# An antibody Fv against an XRE family regulator

The target is an XRE family transcriptional regulator from Desulfonatronovibrionaceae.

Target sequence: MFKEVTGEQIRAARALLGWSQKRLAEETYMSQTPITRLERGIVDRVSTLKLVVQTLEEAGIEFVNRPDGTLGVHLLPDRNDSDKQLTENDQHLT

Starting Fv, each chain numbered sequentially: VH: QVQLVQSGAEVKKPGASVKVSCKASGYTSTSNVIHWVRQAPGQGLEWIGKINMKTGKTHFNQKFEDRATLTVDRSTSTVYMELSSLRSEDTAVYYCAKSRAPAADYWGQGTTVTVSS VL: DIQMTQSPSSLSASVGDRVTITCRTSGNVDGFLAWYQQKPGKAPKLLIYNEINSPDAVPSRFSGSGSGTDYTLTISSLQPEDFATYYCQHFLGSPPTFGGGTKVEIK

All structures here are modeled, and every statement about binding is a prediction drawn from them, not a measurement.

## Heavy CDR-H2 and its surroundings

Round 1 mutates heavy lysine 54 to histidine and light asparagine 50 to glutamate. Predicted binding is sharply reduced from the reference, meaning the best design so far, here the starting one. Heavy Lys54 forms a salt bridge with target Asp78, which the shorter, mostly neutral histidine would probably lose. The variant has no reliable pose to confirm this.

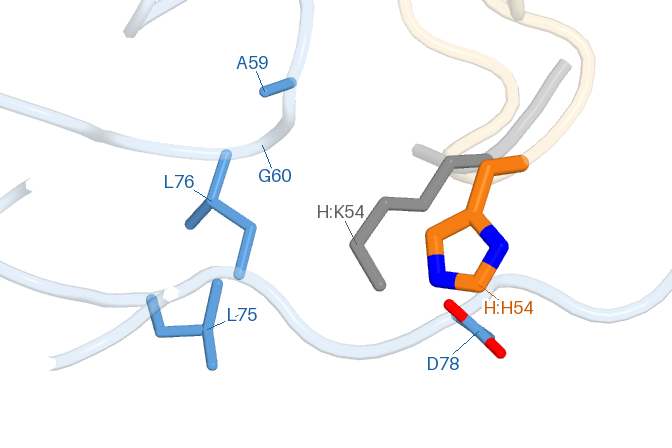
Heavy lysine 54 to histidine, overlaid on the earlier pose near target Leu76 and Asp78, with the old side chain gray, the new orange and the target blue. Dashes in these pictures mark polar contacts in a single prediction; a bond that most other predictions lack is treated as absent in the text.

Round 2 changes heavy glycine 56 to isoleucine, heavy threonine 58 to serine and light phenylalanine 91 to valine. The result is a better predicted binder and becomes the reference. Where glycine only grazed target Arg79, isoleucine lies against target Arg79, Asn80, Asp81 and Lys84. Even polar residues offer carbon atoms for packing, and this added surface likely explains the gain, since the other two positions hardly meet the target.

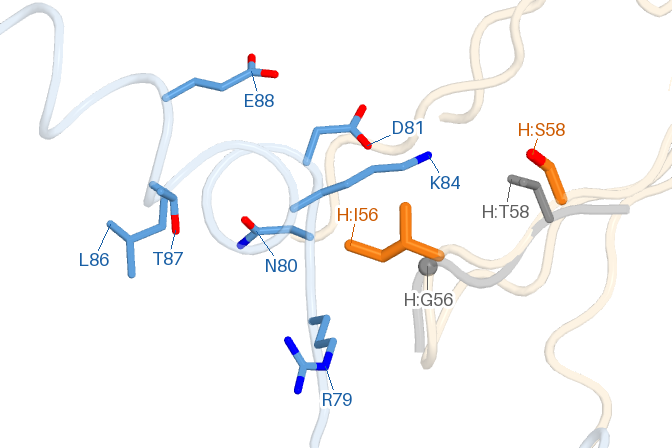
Heavy glycine 56 to isoleucine and threonine 58 to serine, with target Arg79, Asn80, Asp81 and Lys84.

In round 3, heavy lysine 54 goes to asparagine and heavy aspartate 105 to tryptophan. This design is predicted to bind much more weakly and has no dependable pose. Asparagine cannot supply the salt bridge to target Asp78, and tryptophan may disrupt the hydrogen bond from heavy Asp105 to target Tyr29.

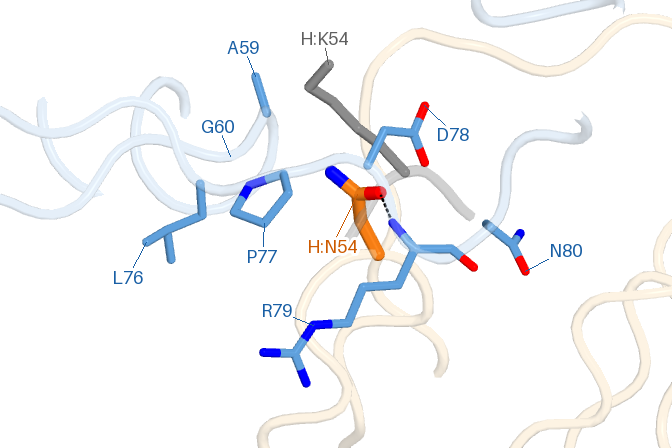
Heavy lysine 54 to asparagine beside target Leu76 and Asp78.

Round 4 takes heavy asparagine 52 to histidine and heavy threonine 55 to tryptophan. Predicted binding is greatly reduced, and the pose is uncertain. In the reference, heavy Asn52 hydrogen-bonds to the backbone of target Glu58 and heavy Thr55 rests on target Leu76. Two rings may crowd that space.

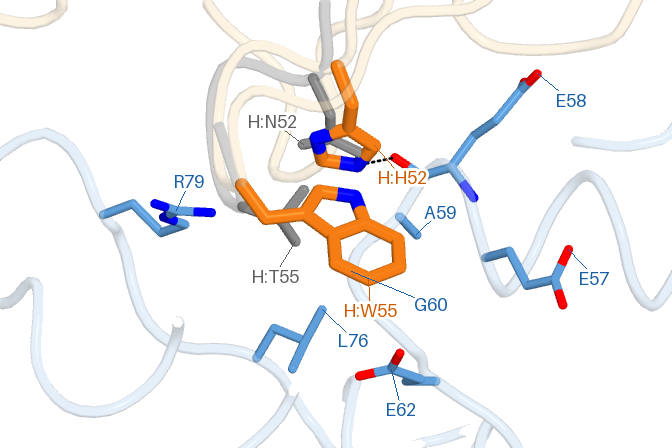
Heavy asparagine 52 to histidine and threonine 55 to tryptophan near target Glu58 and Leu76.

## Across the heavy and light loops

Round 5 combines heavy lysine 54 to asparagine, heavy arginine 100 to lysine, light aspartate 30 to tyrosine and light tyrosine 49 to isoleucine. The variant is a far poorer predicted binder. All four original residues touch the target: heavy Lys54 at Asp78, light Asp30 at Ser47, and the other two at Tyr29. Without a trustworthy pose, their effects cannot be separated.

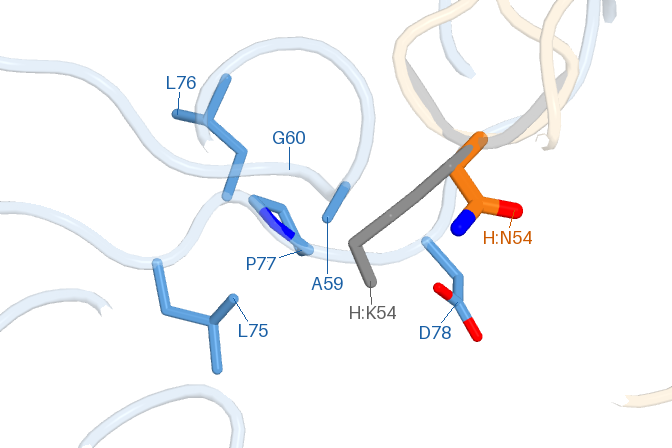
Heavy lysine 54 to asparagine, overlaid on the earlier pose near target Gly60 and Asp78.

Round 6 brings heavy alanine 103 to isoleucine, light phenylalanine 32 to tyrosine, light glutamate 51 to alanine and light valine 91 to asparagine. Predicted binding is improved, making this the reference. Light Tyr32 keeps the ring's contacts with target Ser47 and Leu51, reaches target Met30, and hydrogen-bonds to target Thr48, as its added hydroxyl allows. Heavy Ile103 reaches target Tyr29, which alanine did not. Both plausibly help, while the other two positions make little or no contact.

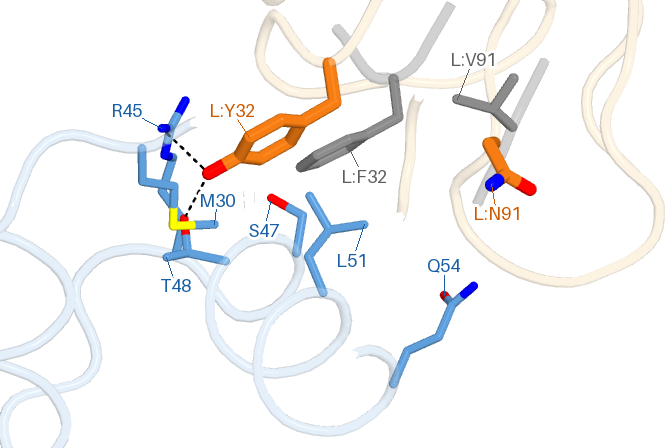
Light phenylalanine 32 to tyrosine and valine 91 to asparagine, with target Met30, Ser47, Thr48 and Leu51.

Round 7 mutates heavy asparagine 52 to tyrosine and heavy lysine 54 to tryptophan. The pair is predicted to bind far worse, with no convincing pose. Bulky aromatics replace side chains that bond to the backbones of target Glu58 and Leu76, and the charge facing target Asp78 disappears.

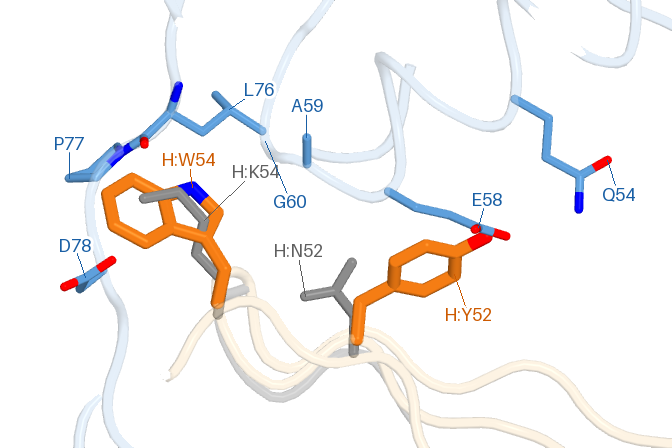
Heavy asparagine 52 to tyrosine and lysine 54 to tryptophan, overlaid on the earlier pose near target Glu58 and Asp78.

In round 8, heavy arginine 100 goes to tyrosine and light aspartate 30 to tyrosine. Predicted binding falls steeply, and no pose is reliable. Heavy Arg100 lies along target Glu27 and hydrogen-bonds to target Tyr29, while light Asp30 bonds to target Ser47 beside Arg45. Each sits near an opposite charge, which neutral tyrosine cannot complement.

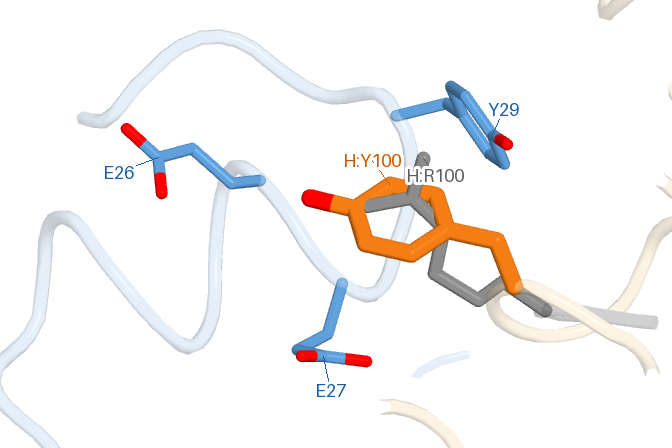
Heavy arginine 100 to tyrosine beside target Glu26, Glu27 and Tyr29.

Round 9 changes heavy asparagine 32 to threonine and heavy lysine 57 to arginine. This is a poorer predicted binder. Arginine gains a salt bridge to target Asp90, but threonine loses asparagine's hydrogen bond to the backbone of target Glu58. The pose shifts, and heavy Ile56 leaves target Asn80. The new bridge apparently does not repay these losses.

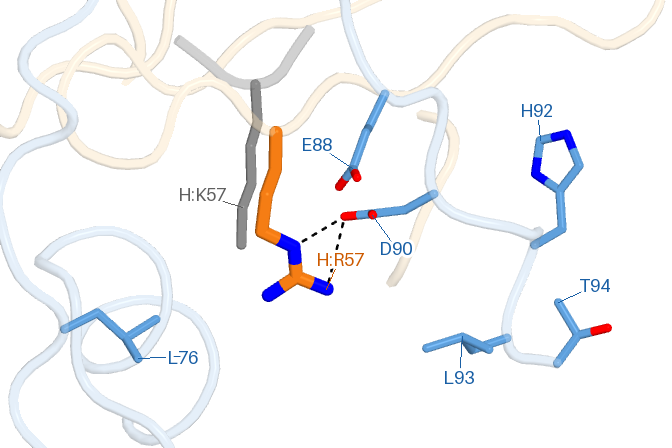
Heavy lysine 57 to arginine near target Glu88 and Asp90.

## The CDR3 loops and their neighbors

Round 10 takes heavy proline 102 to glycine and light proline 95 to alanine. The design is predicted to bind more tightly and takes over as the reference. Heavy Gly102 gives up proline's contact with target Leu51, while neighboring heavy Ala101 now meets target Thr28. Light residue 95 has no steady contact either way. A more flexible loop may settle better, but the contacts do not clearly explain the gain.

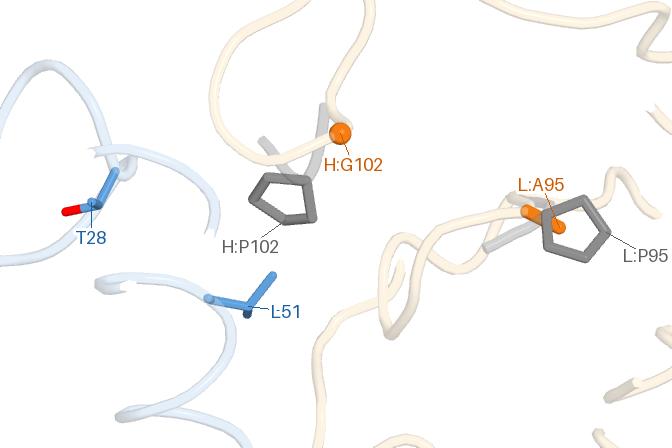
Heavy proline 102 to glycine and light proline 95 to alanine, with target Thr28 and Leu51.

Round 11 mutates heavy lysine 54 to phenylalanine, light tyrosine 49 to valine, light asparagine 91 to valine and light glycine 93 to asparagine. Predicted binding is much reduced. Heavy Phe54 still touches target Gly60 and Asp78, but loses the salt bridge and the hydrogen bond to target Leu76. Light Val49 still meets target Tyr29, and light Val91 gains target Leu51. Packing alone seems a poor substitute for lysine's polar bonds, although no round changes that lysine by itself.

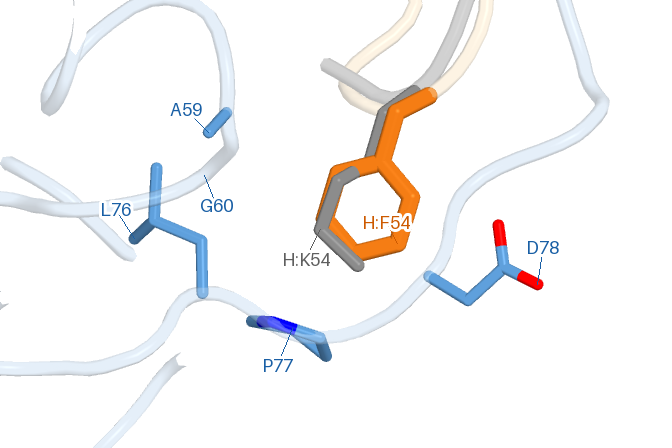
Heavy lysine 54 to phenylalanine beside target Gly60, Leu76 and Asp78.

Round 12 combines heavy valine 33 to isoleucine, heavy isoleucine 56 to glutamate, heavy alanine 101 to asparagine and light asparagine 50 to leucine. The variant is predicted to bind far more weakly. Heavy Glu56 keeps only target Arg79 from isoleucine's patch, and light Leu50 loses a hydrogen bond to the backbone of target Tyr29. Those losses may outweigh the bond heavy Asn101 gains with target Gln54. Heavy residue 33 stays against target Glu58.

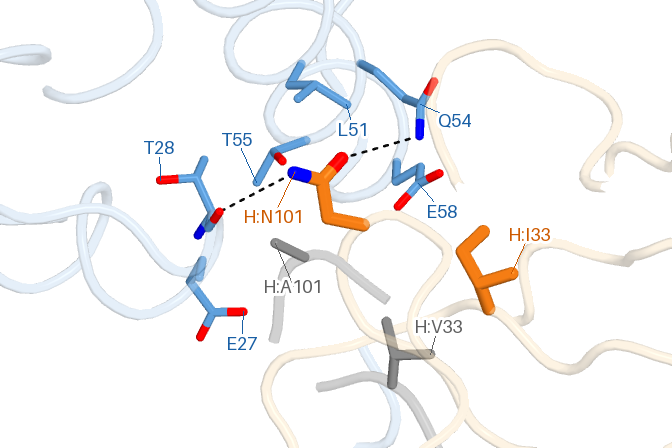
Heavy valine 33 to isoleucine and alanine 101 to asparagine, with target Thr28, Gln54 and Glu58.

## Light CDR-L1 and the heavy loops

In round 13, heavy isoleucine 56 goes to glycine and light tyrosine 32 to leucine. The outcome is a poorer predicted binder. Glycine leaves the patch around target Asp81, while leucine only brushes target Ser47 and Leu51 and cannot hydrogen-bond to target Thr48. This supports the inferences from rounds 2 and 6 without separating the two positions.

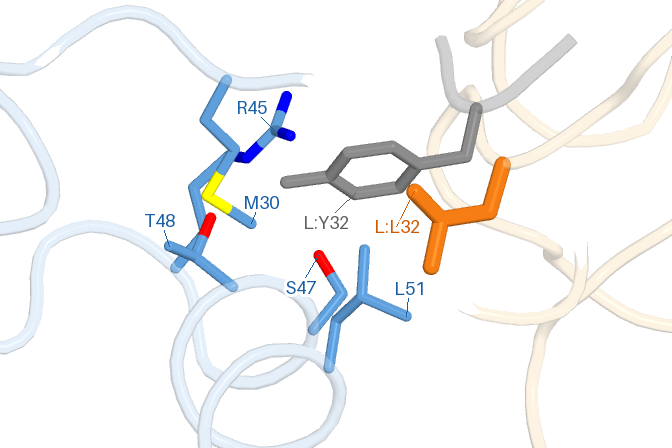
Light tyrosine 32 to leucine near target Ser47, Thr48 and Leu51.

Round 14 changes heavy threonine 30 to serine, heavy isoleucine 56 to serine, heavy arginine 100 to histidine and light glycine 93 to leucine. Predicted binding is strongly reduced. The small serines lose packing against target Trp19 and the Arg79 patch, respectively. Heavy His100 hydrogen-bonds to target Glu27 but loses arginine's bonds to target Tyr29 and the Glu26 backbone. Light Leu93 adds little contact, so the losses probably accumulate.

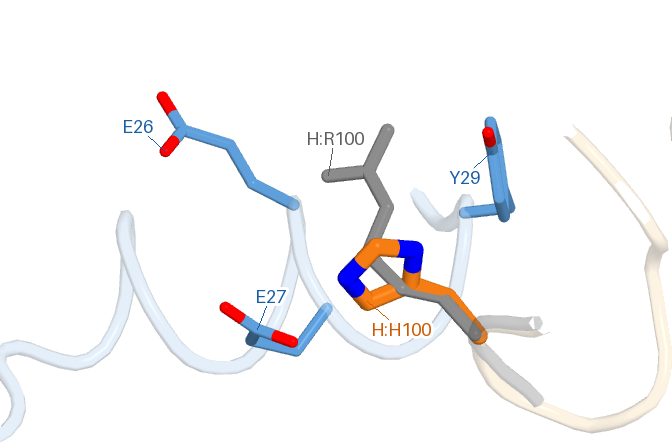
Heavy arginine 100 to histidine beside target Glu26, Glu27 and Tyr29.

Round 15 introduces heavy isoleucine 103 to glutamate, heavy aspartate 105 to arginine, light tyrosine 32 to aspartate and light asparagine 91 to valine. This design is predicted to bind much worse. Heavy Arg105 preserves the hydrogen bond to target Tyr29, but both new acidic residues lose contact and the pose shifts. Carboxylates likely suit these partly nonpolar sites poorly.

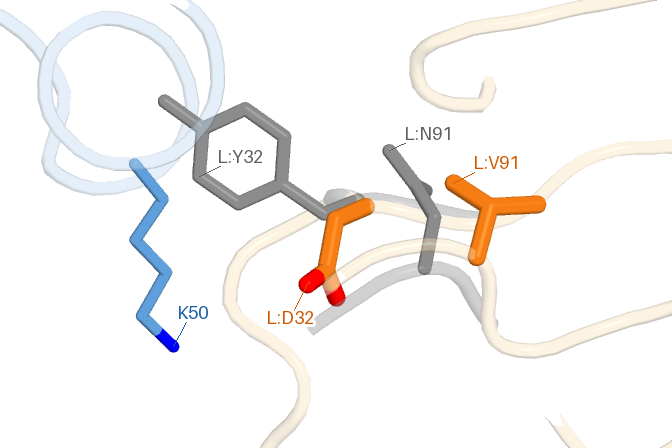
Light tyrosine 32 to aspartate and asparagine 91 to valine near target Lys50, with the old binder overlaid on the new pose.

Round 16 takes heavy lysine 50 to leucine and light tyrosine 32 to glycine. Predicted binding is reduced. Heavy Lys50 only skimmed target Glu58, so the likelier cause is removal of the tyrosine ring with all its contacts.

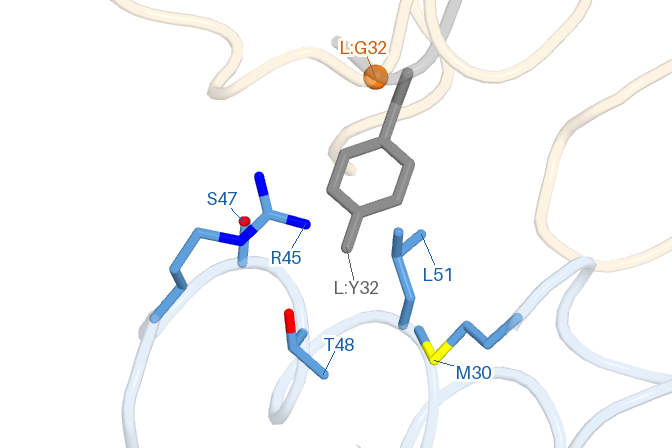
Light tyrosine 32 to glycine, with target Met30, Ser47, Thr48 and Leu51.

Round 17 mutates heavy alanine 101 to lysine, light tyrosine 32 to glutamate and light tyrosine 49 to glutamate. The result is a much poorer predicted binder, lacking a credible pose. Charged groups replace residues that lay against target Thr28, Leu51 and Tyr29, and burying such charges is generally costly.

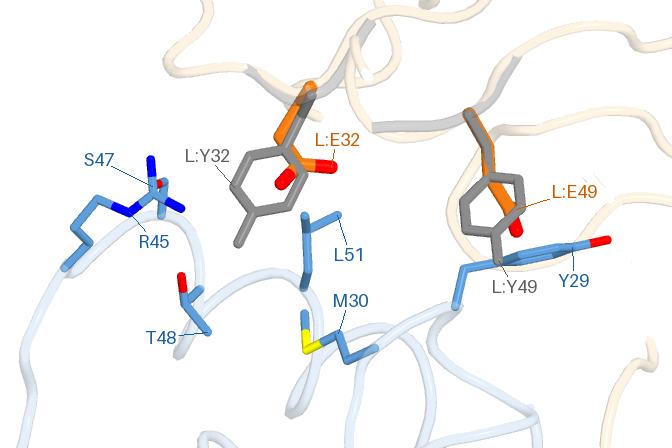
Light tyrosines 32 and 49 to glutamate, overlaid on the earlier pose near target Tyr29, Thr48 and Leu51.

In round 18, heavy asparagine 52 goes to serine, heavy isoleucine 103 to valine and light aspartate 30 to phenylalanine. The variant is predicted to bind far more weakly. Both heavy replacements keep their contacts, whereas light Phe30 loses the hydrogen bonds to target Arg45 and Ser47. That is a plausible cause, though the pose also moves and heavy Asn32 loses its bond to target Glu58.

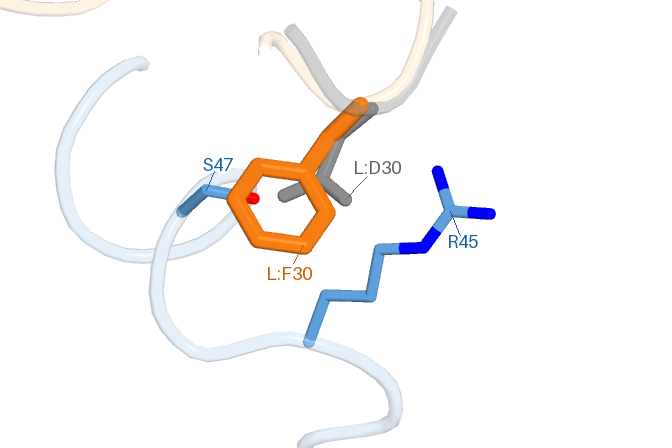
Light aspartate 30 to phenylalanine beside target Arg45 and Ser47.

## The whole interface

The best design is the round 10 reference, a far better predicted binder than the start, with a confidently modeled interface. It carries heavy Ile56, Ser58, Gly102 and Ile103, and light Tyr32, Ala51, Asn91 and Ala95.

Final sequence: VH: QVQLVQSGAEVKKPGASVKVSCKASGYTSTSNVIHWVRQAPGQGLEWIGKINMKTIKSHFNQKFEDRATLTVDRSTSTVYMELSSLRSEDTAVYYCAKSRAGIADYWGQGTTVTVSS VL: DIQMTQSPSSLSASVGDRVTITCRTSGNVDGYLAWYQQKPGKAPKLLIYNAINSPDAVPSRFSGSGSGTDYTLTISSLQPEDFATYYCQHNLGSAPTFGGGTKVEIK

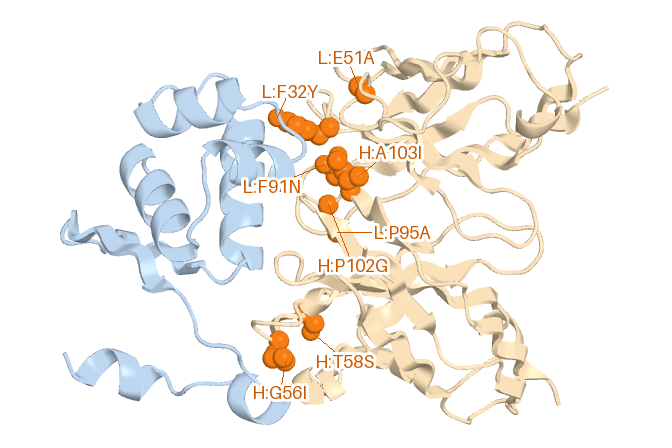
The final complex, with the target pale blue, the binder pale orange and the side chains that differ from the start as orange spheres.

Because mutations always came in groups, the preferences at each position are inferences. The predictions favor a long, positive side chain at heavy 54 for target Asp78, with a hydrophobic one at heavy 56 covering target Arg79, Asn80, Asp81 and Lys84. They favor compact hydrogen-bond donors at heavy 32 and 52 for the backbone of target Glu58.

Target Tyr29 is best surrounded by heavy Arg100, a hydrophobic residue at heavy 103, and light Tyr49 and Asn50. Light 32 calls for a hydroxyl-bearing ring against target Thr48 and Leu51, and light 30 for aspartate beside target Arg45 and Ser47.

The predictions disfavor aromatic rings in place of the polar residues at heavy 52, 54 and 100 or light 30. They also disfavor small or acidic residues at heavy 56 and light 32, where broad packing appears to matter.